# Designing a minibinder for deoxycytidylate deaminase

The target is deoxycytidylate deaminase: MTLAVRPDWDTWAMGIAQAVSTRGDCTRRQVGAVLLDGAHRVIGCGYNGGPRGGESCLAGECPRGRHYRYGEPHAYSVPERESDRVEWTPGRCACGRPWPCPEAVAPGSSYDTGPGMCVAVHAEMNALLDVSDRSRLVGATMYITEQPCGGCLKILKNTEIQTFVWPGGRIG

The starting binder is: GRHRRRMNKKKVKKLLKDLEEKAEKLPPEARKELRRIIEEMKANKDDPRRFYTLMFQAFFIIAEHGDDDETLQIIDEFLDIFR

Co-folded model of the target and the binder:
Amino acid sequence: MTLAVRPDWDTWAMGIAQAVSTRGDCTRRQVGAVLLDGAHRVIGCGYNGGPRGGESCLAGECPRGRHYRYGEPHAYSVPERESDRVEWTPGRCACGRPWPCPEAVAPGSSYDTGPGMCVAVHAEMNALLDVSDRSRLVGATMYITEQPCGGCLKILKNTEIQTFVWPGGRIG
Amino acid sequence: GRHRRRMNKKKVKKLLKDLEEKAEKLPPEARKELRRIIEEMKANKDDPRRFYTLMFQAFFIIAEHGDDDETLQIIDEFLDIFR
């Protein structure tokens, strides 16, 4: 029998962010984020989702998320960031039309601006908003299950958060 | 559930004014889109989560058109409302 090896703090915190991401309120992306202070205590977490008591993408209240492959509402066979050379899987849209649906927002469209932008607040922003004691941001590390977007980074870099970690990348 | 976070009315008014001024400096398509979002923000001042969603949409439009000091100032104003 081999003694269990405890994960390091980065591996542990990313596991928390991944668990948080399972609540993502989007038919296309499920993202989670968690903030740890310098003592490795969780001080906030968040997933991408619509306003509390308001729009819900999984309830069909997001124009971008309303048209997805029927039977697989949380997964797409077509990458959203690539509009060329994309191979699609035969099937139906949730609206009943054949896939790819003419009403679906084109792959590669911006999530954050223009027609078809997502109505959900980003996981990293929801994690920031979850922190009740803002002095705890000094020296904090944010763990995100996907690369943070450029707009979110502009906001986050104006805080005292020291380090950002995601699969395949790190700042700070 | 109960939330203790409240948006300061004075800071929200200033933010909206600064966003309107920024919108007038954008190219026509971005200006039109940002004006629409600002009107939705005004209509949703009493719904903090929807207001924040609209605010992030406004920030992303502004960010596409540069990283100038005015954009960073508007971001600081938003964070001050959050604090």
């Amino acid at each position: 029998m081999t003694l269990a090896v405890r994960p390091d703090w980065d591996t542990w915190a990313m596991g928390i962010a991944q668990a948080v991401s399972t609540r993502g309120d989007c038919t296309r992306r499920q993202v989670g984020a968690v903030l740890l202070d310098g003592a490795h205590r969780v001080i906030g977490c968040g997933y991408n989702g619509g306003p509390r008591g308001g729009e819900s993408c999984l309830a069909g209240e997001c124009p971008r998320g309303r048209h997805y492959r029927y039977g697989e509402p949380h997964a797409y066979s077509v990458p959203e960031r690539e509009s060329d050379r994309v191979e699609w899987t035969p099937g139906r849209c949730a609206c009943g039309r054949p896939w790819p649906c003419p009403e679906a927002v084109a792959p590669g469209s911006s999530y954050d601006t223009g027609p078809g932008m997502c109505v959900a607040v980003h996981a990293e922003m929801n994690a920031l908003l979850d922190v009740s004691d803002r002095s705890r941001l000094v020296g904090a590390t944010m763990y995100i299950t996907e690369q943070p977007c450029g707009g979110c980074l502009k906001i986050l870099k104006n805080t005292e958060i020291q380090t950002f970690v995601w699969p395949g990348g790190r700042i700070g | 559930g109960r939330h203790r976070r409240r948006m300061n009315k004075k800071k929200v008014k200033k933010l909206l004014k600064d966003l309107e001024e920024k919108a007038e400096k954008l190219p026509p398509e971005a200006r039109k889109e940002l004006r629409r979002i600002i009107e939705e923000m005004k209509a949703n001042k009493d719904d903090p989560r929807r207001f924040y969603t609209l605010m992030f949409q406004a920030f992303f439009i502004i960010a596409e058109h540069g990283d100038d000091d005015e954009t960073l100032q508007i971001i600081d104003e938003f964070l001050d409302i959050f604090r």

All structures and binding effects here are computed predictions that would need testing in the lab.

## 1. Positions 5 and 49

Changing the binder's arginine 5 to leucine and arginine 49 to tyrosine leaves predicted binding about level. The binder repositions, and loop residue Leu5 reaches the target's Pro51. On helix 3, Tyr49 keeps Pro51 but loses the target's Arg52. The starting design remains the running best.

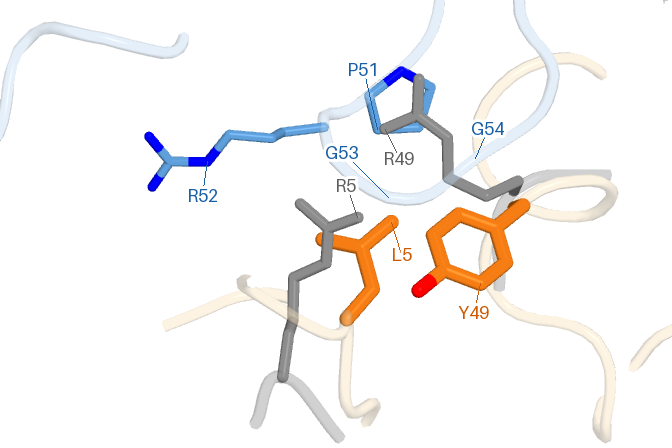
Arginine 5 to leucine and arginine 49 to tyrosine near the target's Pro51 and Arg52, with old side chains gray, new ones orange and target residues blue. Only one of the repeated predictions is pictured each time, with dashes for its possible hydrogen bonds; only those that persist from model to model count as bonds in the text.

## 2. Position 52

Tyrosine 52 to arginine, on helix 3, makes no real predicted difference and is dropped. Either side chain rests against the target's Leu129, arginine presumably using its hydrocarbon stem.

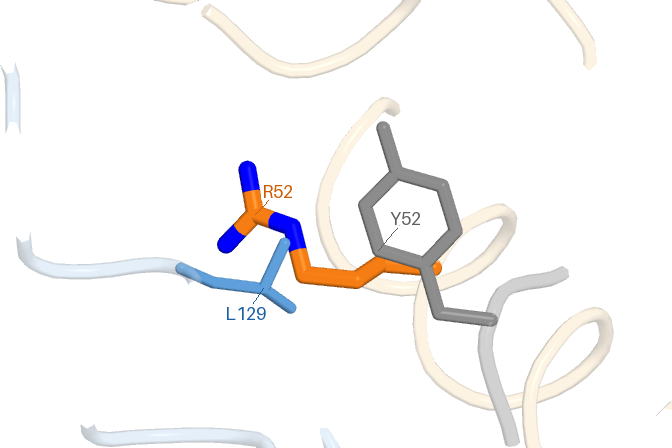
Tyrosine 52 to arginine beside the target's Leu129.

## 3. Positions 64 and 75

Glutamate 64 to asparagine with isoleucine 75 to tyrosine gives a predicted loss. Glu64 had hydrogen-bonded to the target's Thr113, while Ile75, on helix 4, met its Ile155. Shortening one or enlarging the other could hurt, but the variant's placement is too uncertain to tell.

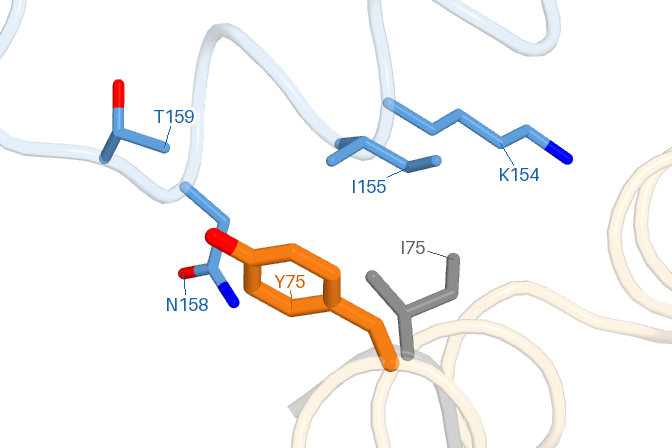
Isoleucine 75 to tyrosine near the target's Ile155 and Asn158.

## 4. Positions 78 and 83

Phenylalanine 78 to valine and arginine 83 to glutamine bring a predicted gain, and both enter the running best. The binder resettles, with Val78 on helix 4 grazing the target's Leu129. The terminal Gln83 gives up arginine's contact with the target's Arg134. Removing a positive charge there may ease repulsion, though neither change is tested alone.

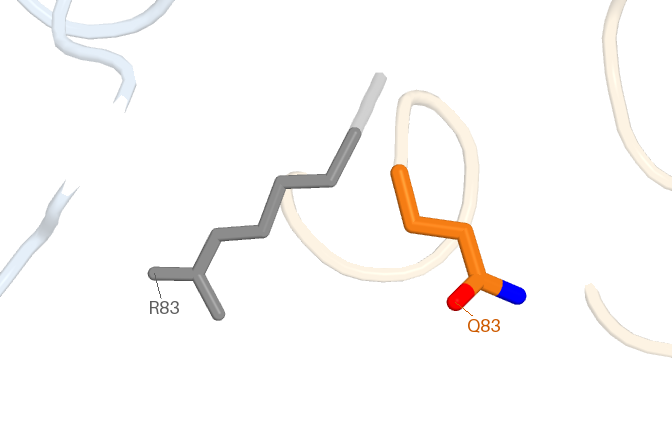
Arginine 83 to glutamine, with the old binder overlaid on the new pose.

## 5. Positions 49 and 59

A predicted loss follows arginine 49 to leucine and phenylalanine 59 to leucine, both on helix 3. Arg49 had lain along the target's Pro51 and Gly54, and Phe59 against its Ile155. The variant has no reliable placement, leaving the cause open.

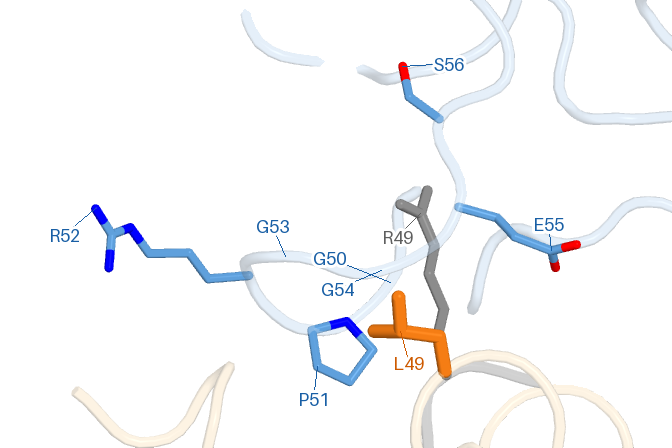
Arginine 49 to leucine by the target's Pro51 and Gly54, overlaid on the earlier pose.

## 6. Positions 40 and 60

Glutamate 40 to leucine and phenylalanine 60 to tyrosine are predicted to be neutral and are not kept. Leu40, on helix 2, only brushes the target's Met117. On helix 3, Tyr60 loses the target's Asp112 and His122 but holds Gly151, Cys152 and Ile155, suggesting that either aromatic ring serves.

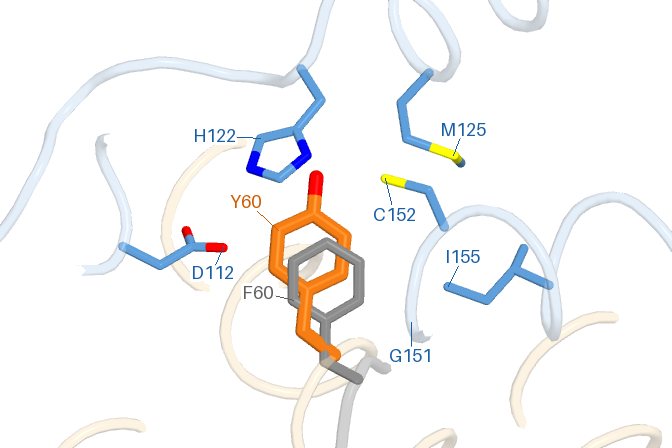
Phenylalanine 60 to tyrosine near the target's Gly151, Cys152 and Ile155.

## 7. Positions 36 and 76

With arginine 36 to leucine and aspartate 76 to leucine, the prediction hardly moves, so the running best stands. Position 36, on helix 2, had little contact to lose. Position 76 forfeits a salt bridge to the target's Arg134, perhaps offset as the binder shifts and its Leu79 meets the target's Ile155 and Thr159.

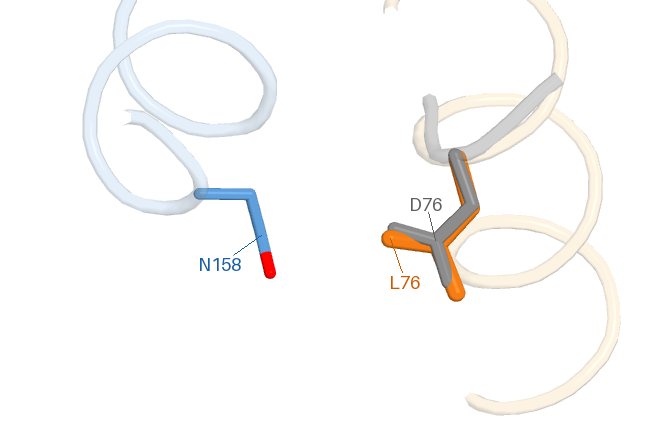
Aspartate 76 to leucine near the target's Asn158.

## 8. Positions 56 and 63

Phenylalanine 56 to tryptophan and alanine 63 to threonine produce a predicted loss. On helix 3, Phe56 had nestled among the target's Val121, Met125 and Leu129, and Ala63's backbone had hydrogen-bonded to its Lys154. Either larger side chain might crowd the interface, but no dependable binding arrangement emerges.

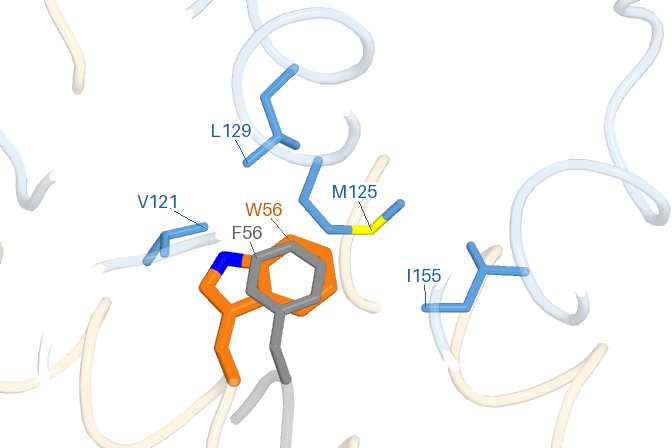
Phenylalanine 56 to tryptophan among the target's Val121, Met125 and Leu129.

## 9. Positions 52 and 72

Tyrosine 52 to arginine, now with leucine 72 to arginine, yields a predicted gain and a new running best. As the binder adjusts, its Arg52 keeps the target's Leu129 and adds hydrogen bonds to Asn126. On helix 4, Arg72 hydrogen-bonds to the target's Asn158, which leucine merely touched. The neutral result in trial 2 hints that position 72 matters more, though the background has since changed.

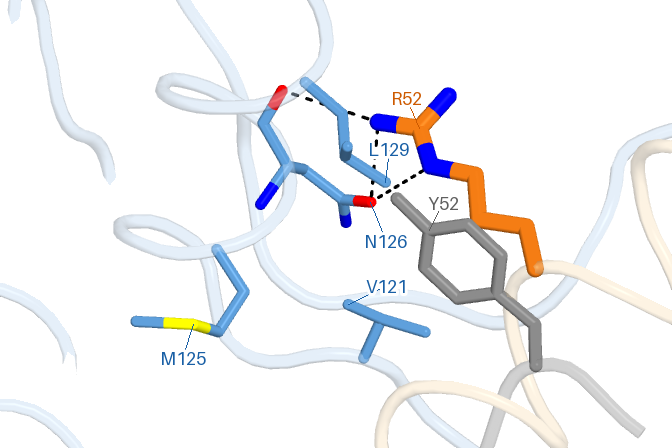
Tyrosine 52 to arginine beside the target's Asn126 and Leu129.

## 10. Positions 2 and 61

Arginine 2 to glutamine and isoleucine 61 to valine bring neither predicted gain nor loss, and are set aside. Loop residue Gln2 hydrogen-bonds to the target's Tyr47 backbone, while Val61 withdraws from faint contacts with its Asp112 and Thr113. Other contacts are traded as the binder moves.

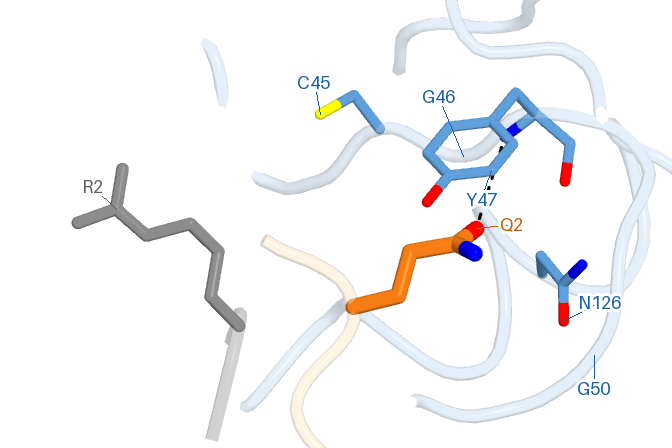
Arginine 2 to glutamine near the target's Tyr47 and Asn126.

## 11. Position 75

Isoleucine 75 to valine gives a predicted gain and joins the running best. The shorter side chain keeps the target's Asn158 but releases Ile155 and Thr159. Lost contacts do not explain a gain; helix 4 may simply sit more comfortably with less bulk here.

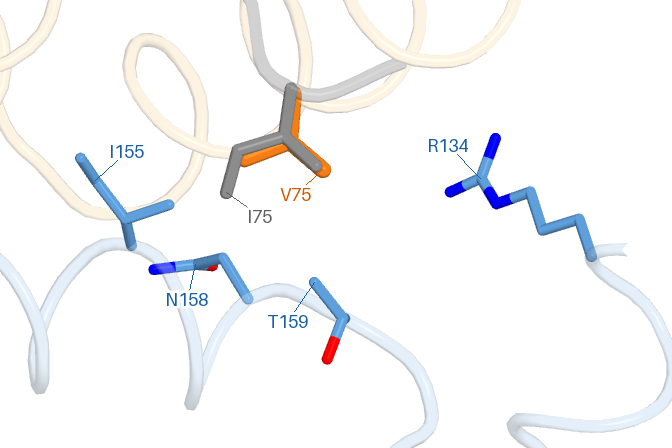
Isoleucine 75 to valine near the target's Ile155, Asn158 and Thr159.

## 12. Position 60

Phenylalanine 60 to glycine causes a predicted loss. The ring had spanned the target's Asp112, His122, Gly151, Cys152 and Ile155, whereas glycine only skims Ile155. The change probably leaves a hollow and may also loosen helix 3.

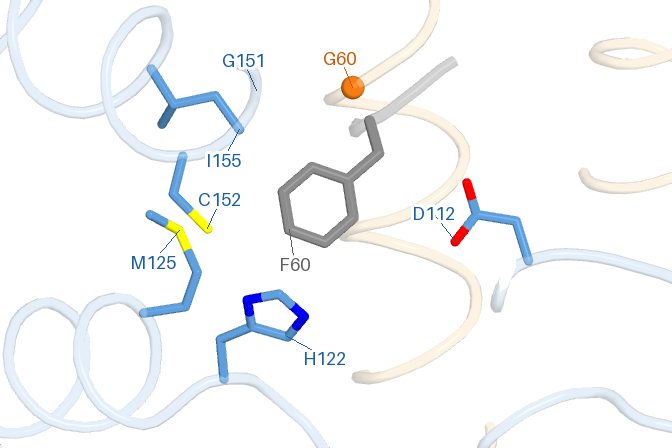
Phenylalanine 60 to glycine near the target's His122, Cys152 and Ile155.

## 13. Positions 56 and 82

Phenylalanine 56 to isoleucine and phenylalanine 82 to leucine amount to a predicted loss. Ile56 no longer reaches the target's Met125, while Leu82, on helix 4, still meets its Leu129. Smaller side chains may cover this hydrophobic patch less well, but their effects cannot be separated.

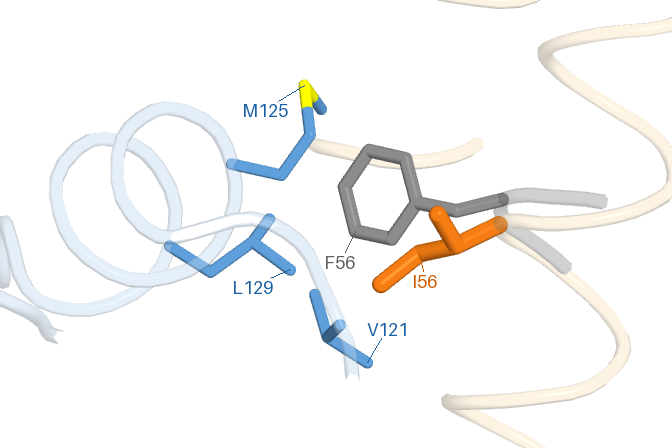
Phenylalanine 56 to isoleucine by the target's Val121, Met125 and Leu129.

## 14. Position 72

Returning arginine 72 to leucine causes a large predicted loss. Leucine still touches the target's Asn158 but cannot hydrogen-bond to it, and the binder's Asp68 loses its own bond to that residue. This lone change shows Arg72's importance in the prediction, probably as part of a polar network.

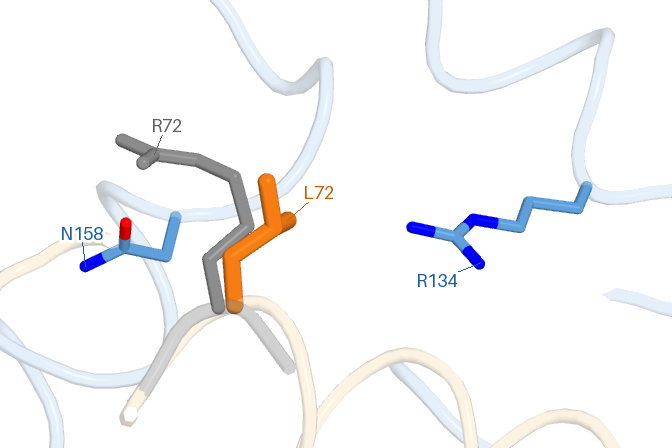
Arginine 72 to leucine near the target's Arg134 and Asn158.

## 15. Positions 59 and 82

For phenylalanine 59 to histidine with phenylalanine 82 to aspartate, the predicted loss is large. Solid contacts with the target's Ile155 and Leu129, respectively, become marginal. These hydrocarbon side chains likely offer polar replacements little in return for shedding water.

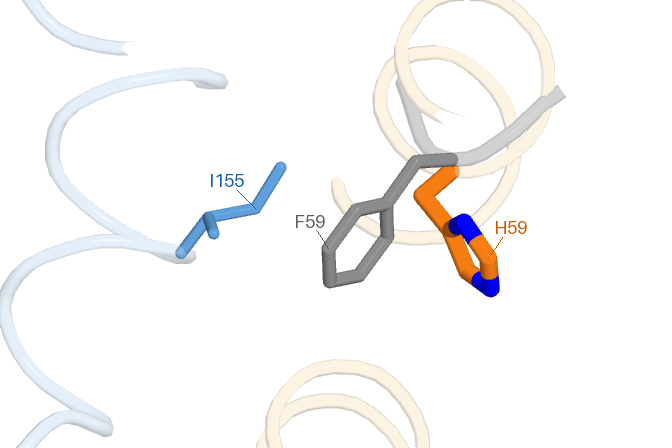
Phenylalanine 59 to histidine beside the target's Ile155.

## 16. Positions 67 and 68

Aspartate 67 to asparagine and aspartate 68 to threonine, where helix 4 begins, lead to a predicted loss. Asn67 loses a light contact with the target's Lys154, and Thr68 lacks aspartate's hydrogen bond to its Asn158. The missing bond or the removed negative charges could be responsible.

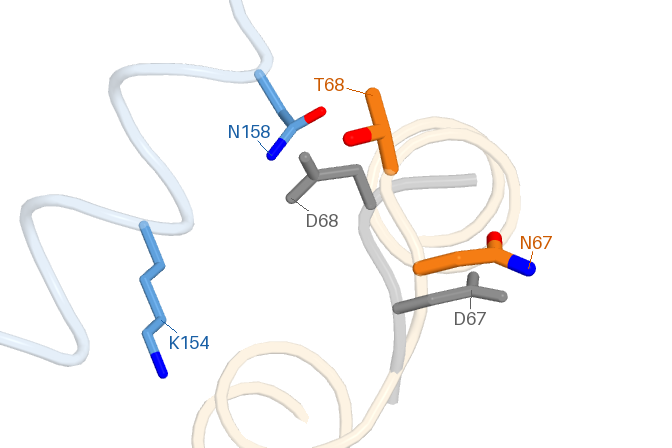
Aspartate 67 to asparagine and aspartate 68 to threonine near the target's Lys154 and Asn158.

## 17. Positions 59 and 82

Phenylalanine 59 to leucine and phenylalanine 82 to tyrosine deliver a predicted gain, and both are carried forward. They preserve the contacts with the target's Ile155 and Leu129. Elsewhere, the binder's Arg5 and Arg72 form salt bridges with the target's Asp130 and Glu160, which may explain the gain. Leu59 also featured in trial 5's loss, so its accompanying changes appear to matter.

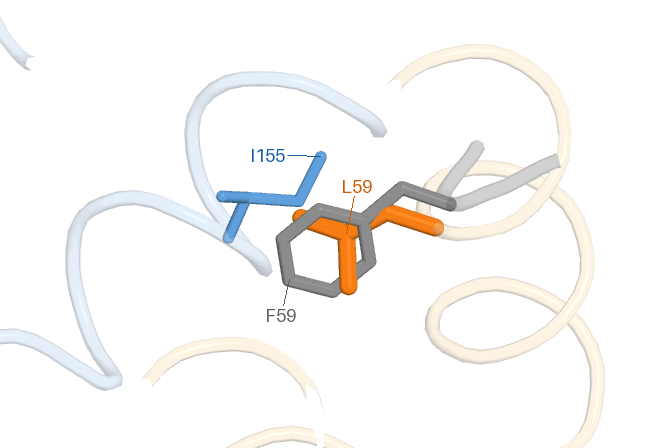
Phenylalanine 59 to leucine beside the target's Ile155.

## 18. Positions 1 and 3

Glycine 1 to serine and histidine 3 to leucine leave the prediction essentially unchanged and are not kept. Neither loop position engages the target consistently, before or after, although nearby Arg5 loses some contact with the target's Asp130.

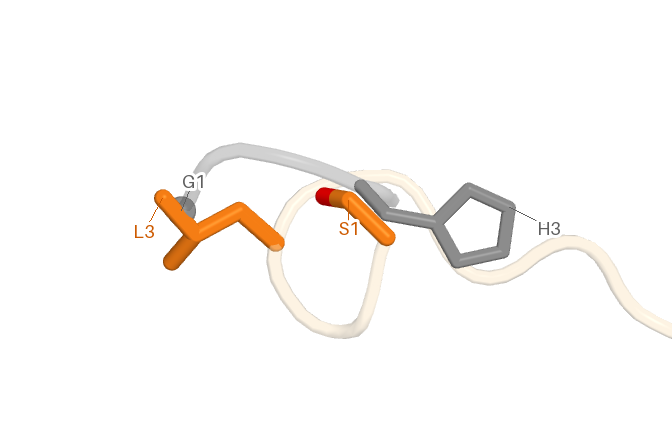
Glycine 1 to serine and histidine 3 to leucine, with the old binder overlaid on the new pose.

## What this target wants

The overall best comes from trial 17: GRHRRRMNKKKVKKLLKDLEEKAEKLPPEARKELRRIIEEMKANKDDPRRFRTLMFQALFIIAEHGDDDETRQIVDEVLDIYQ

It carries Arg52, Leu59, Arg72, Val75, Val78, Tyr82 and Gln83, and shows a large predicted gain over the start, with a confidently modelled interface.

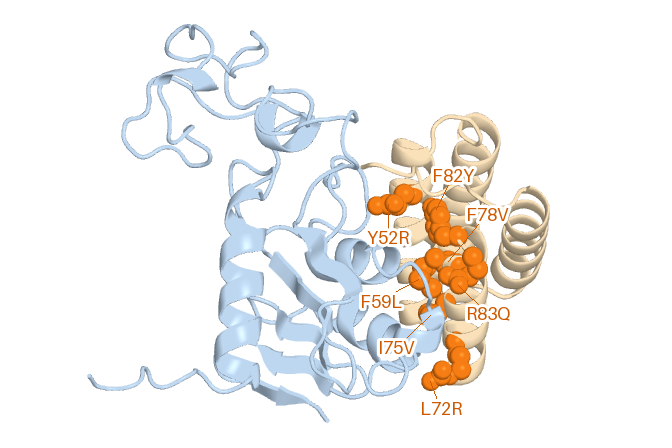
The final complex, with the target pale blue, the binder pale orange and changed side chains as orange spheres.

The predictions favor a hydrophobic center built on the binder's helices 3 and 4. Phe56 covers the target's Val121, Met125 and Leu129, and an aromatic ring at binder position 60 covers Gly151, Cys152 and Ile155. The binder's Leu59 and Tyr82 suit the target's Ile155 and Leu129, while valine is preferred to isoleucine at binder position 75.

Around that center, the predictions favor polar partners. The binder's Arg72, near the target's Asn158 and Glu160, has the strongest support. Its Asp68 and Arg52 hydrogen-bond to the target's Asn158 and Asn126, respectively, though their individual value is less certain.

The clearest predicted things to avoid are glycine at binder position 60 and leucine at 72. Paired changes also caution against histidine at 59 with aspartate at 82, resizing Phe56, placing tyrosine at 75, and removing the acidic side chains at 67 and 68.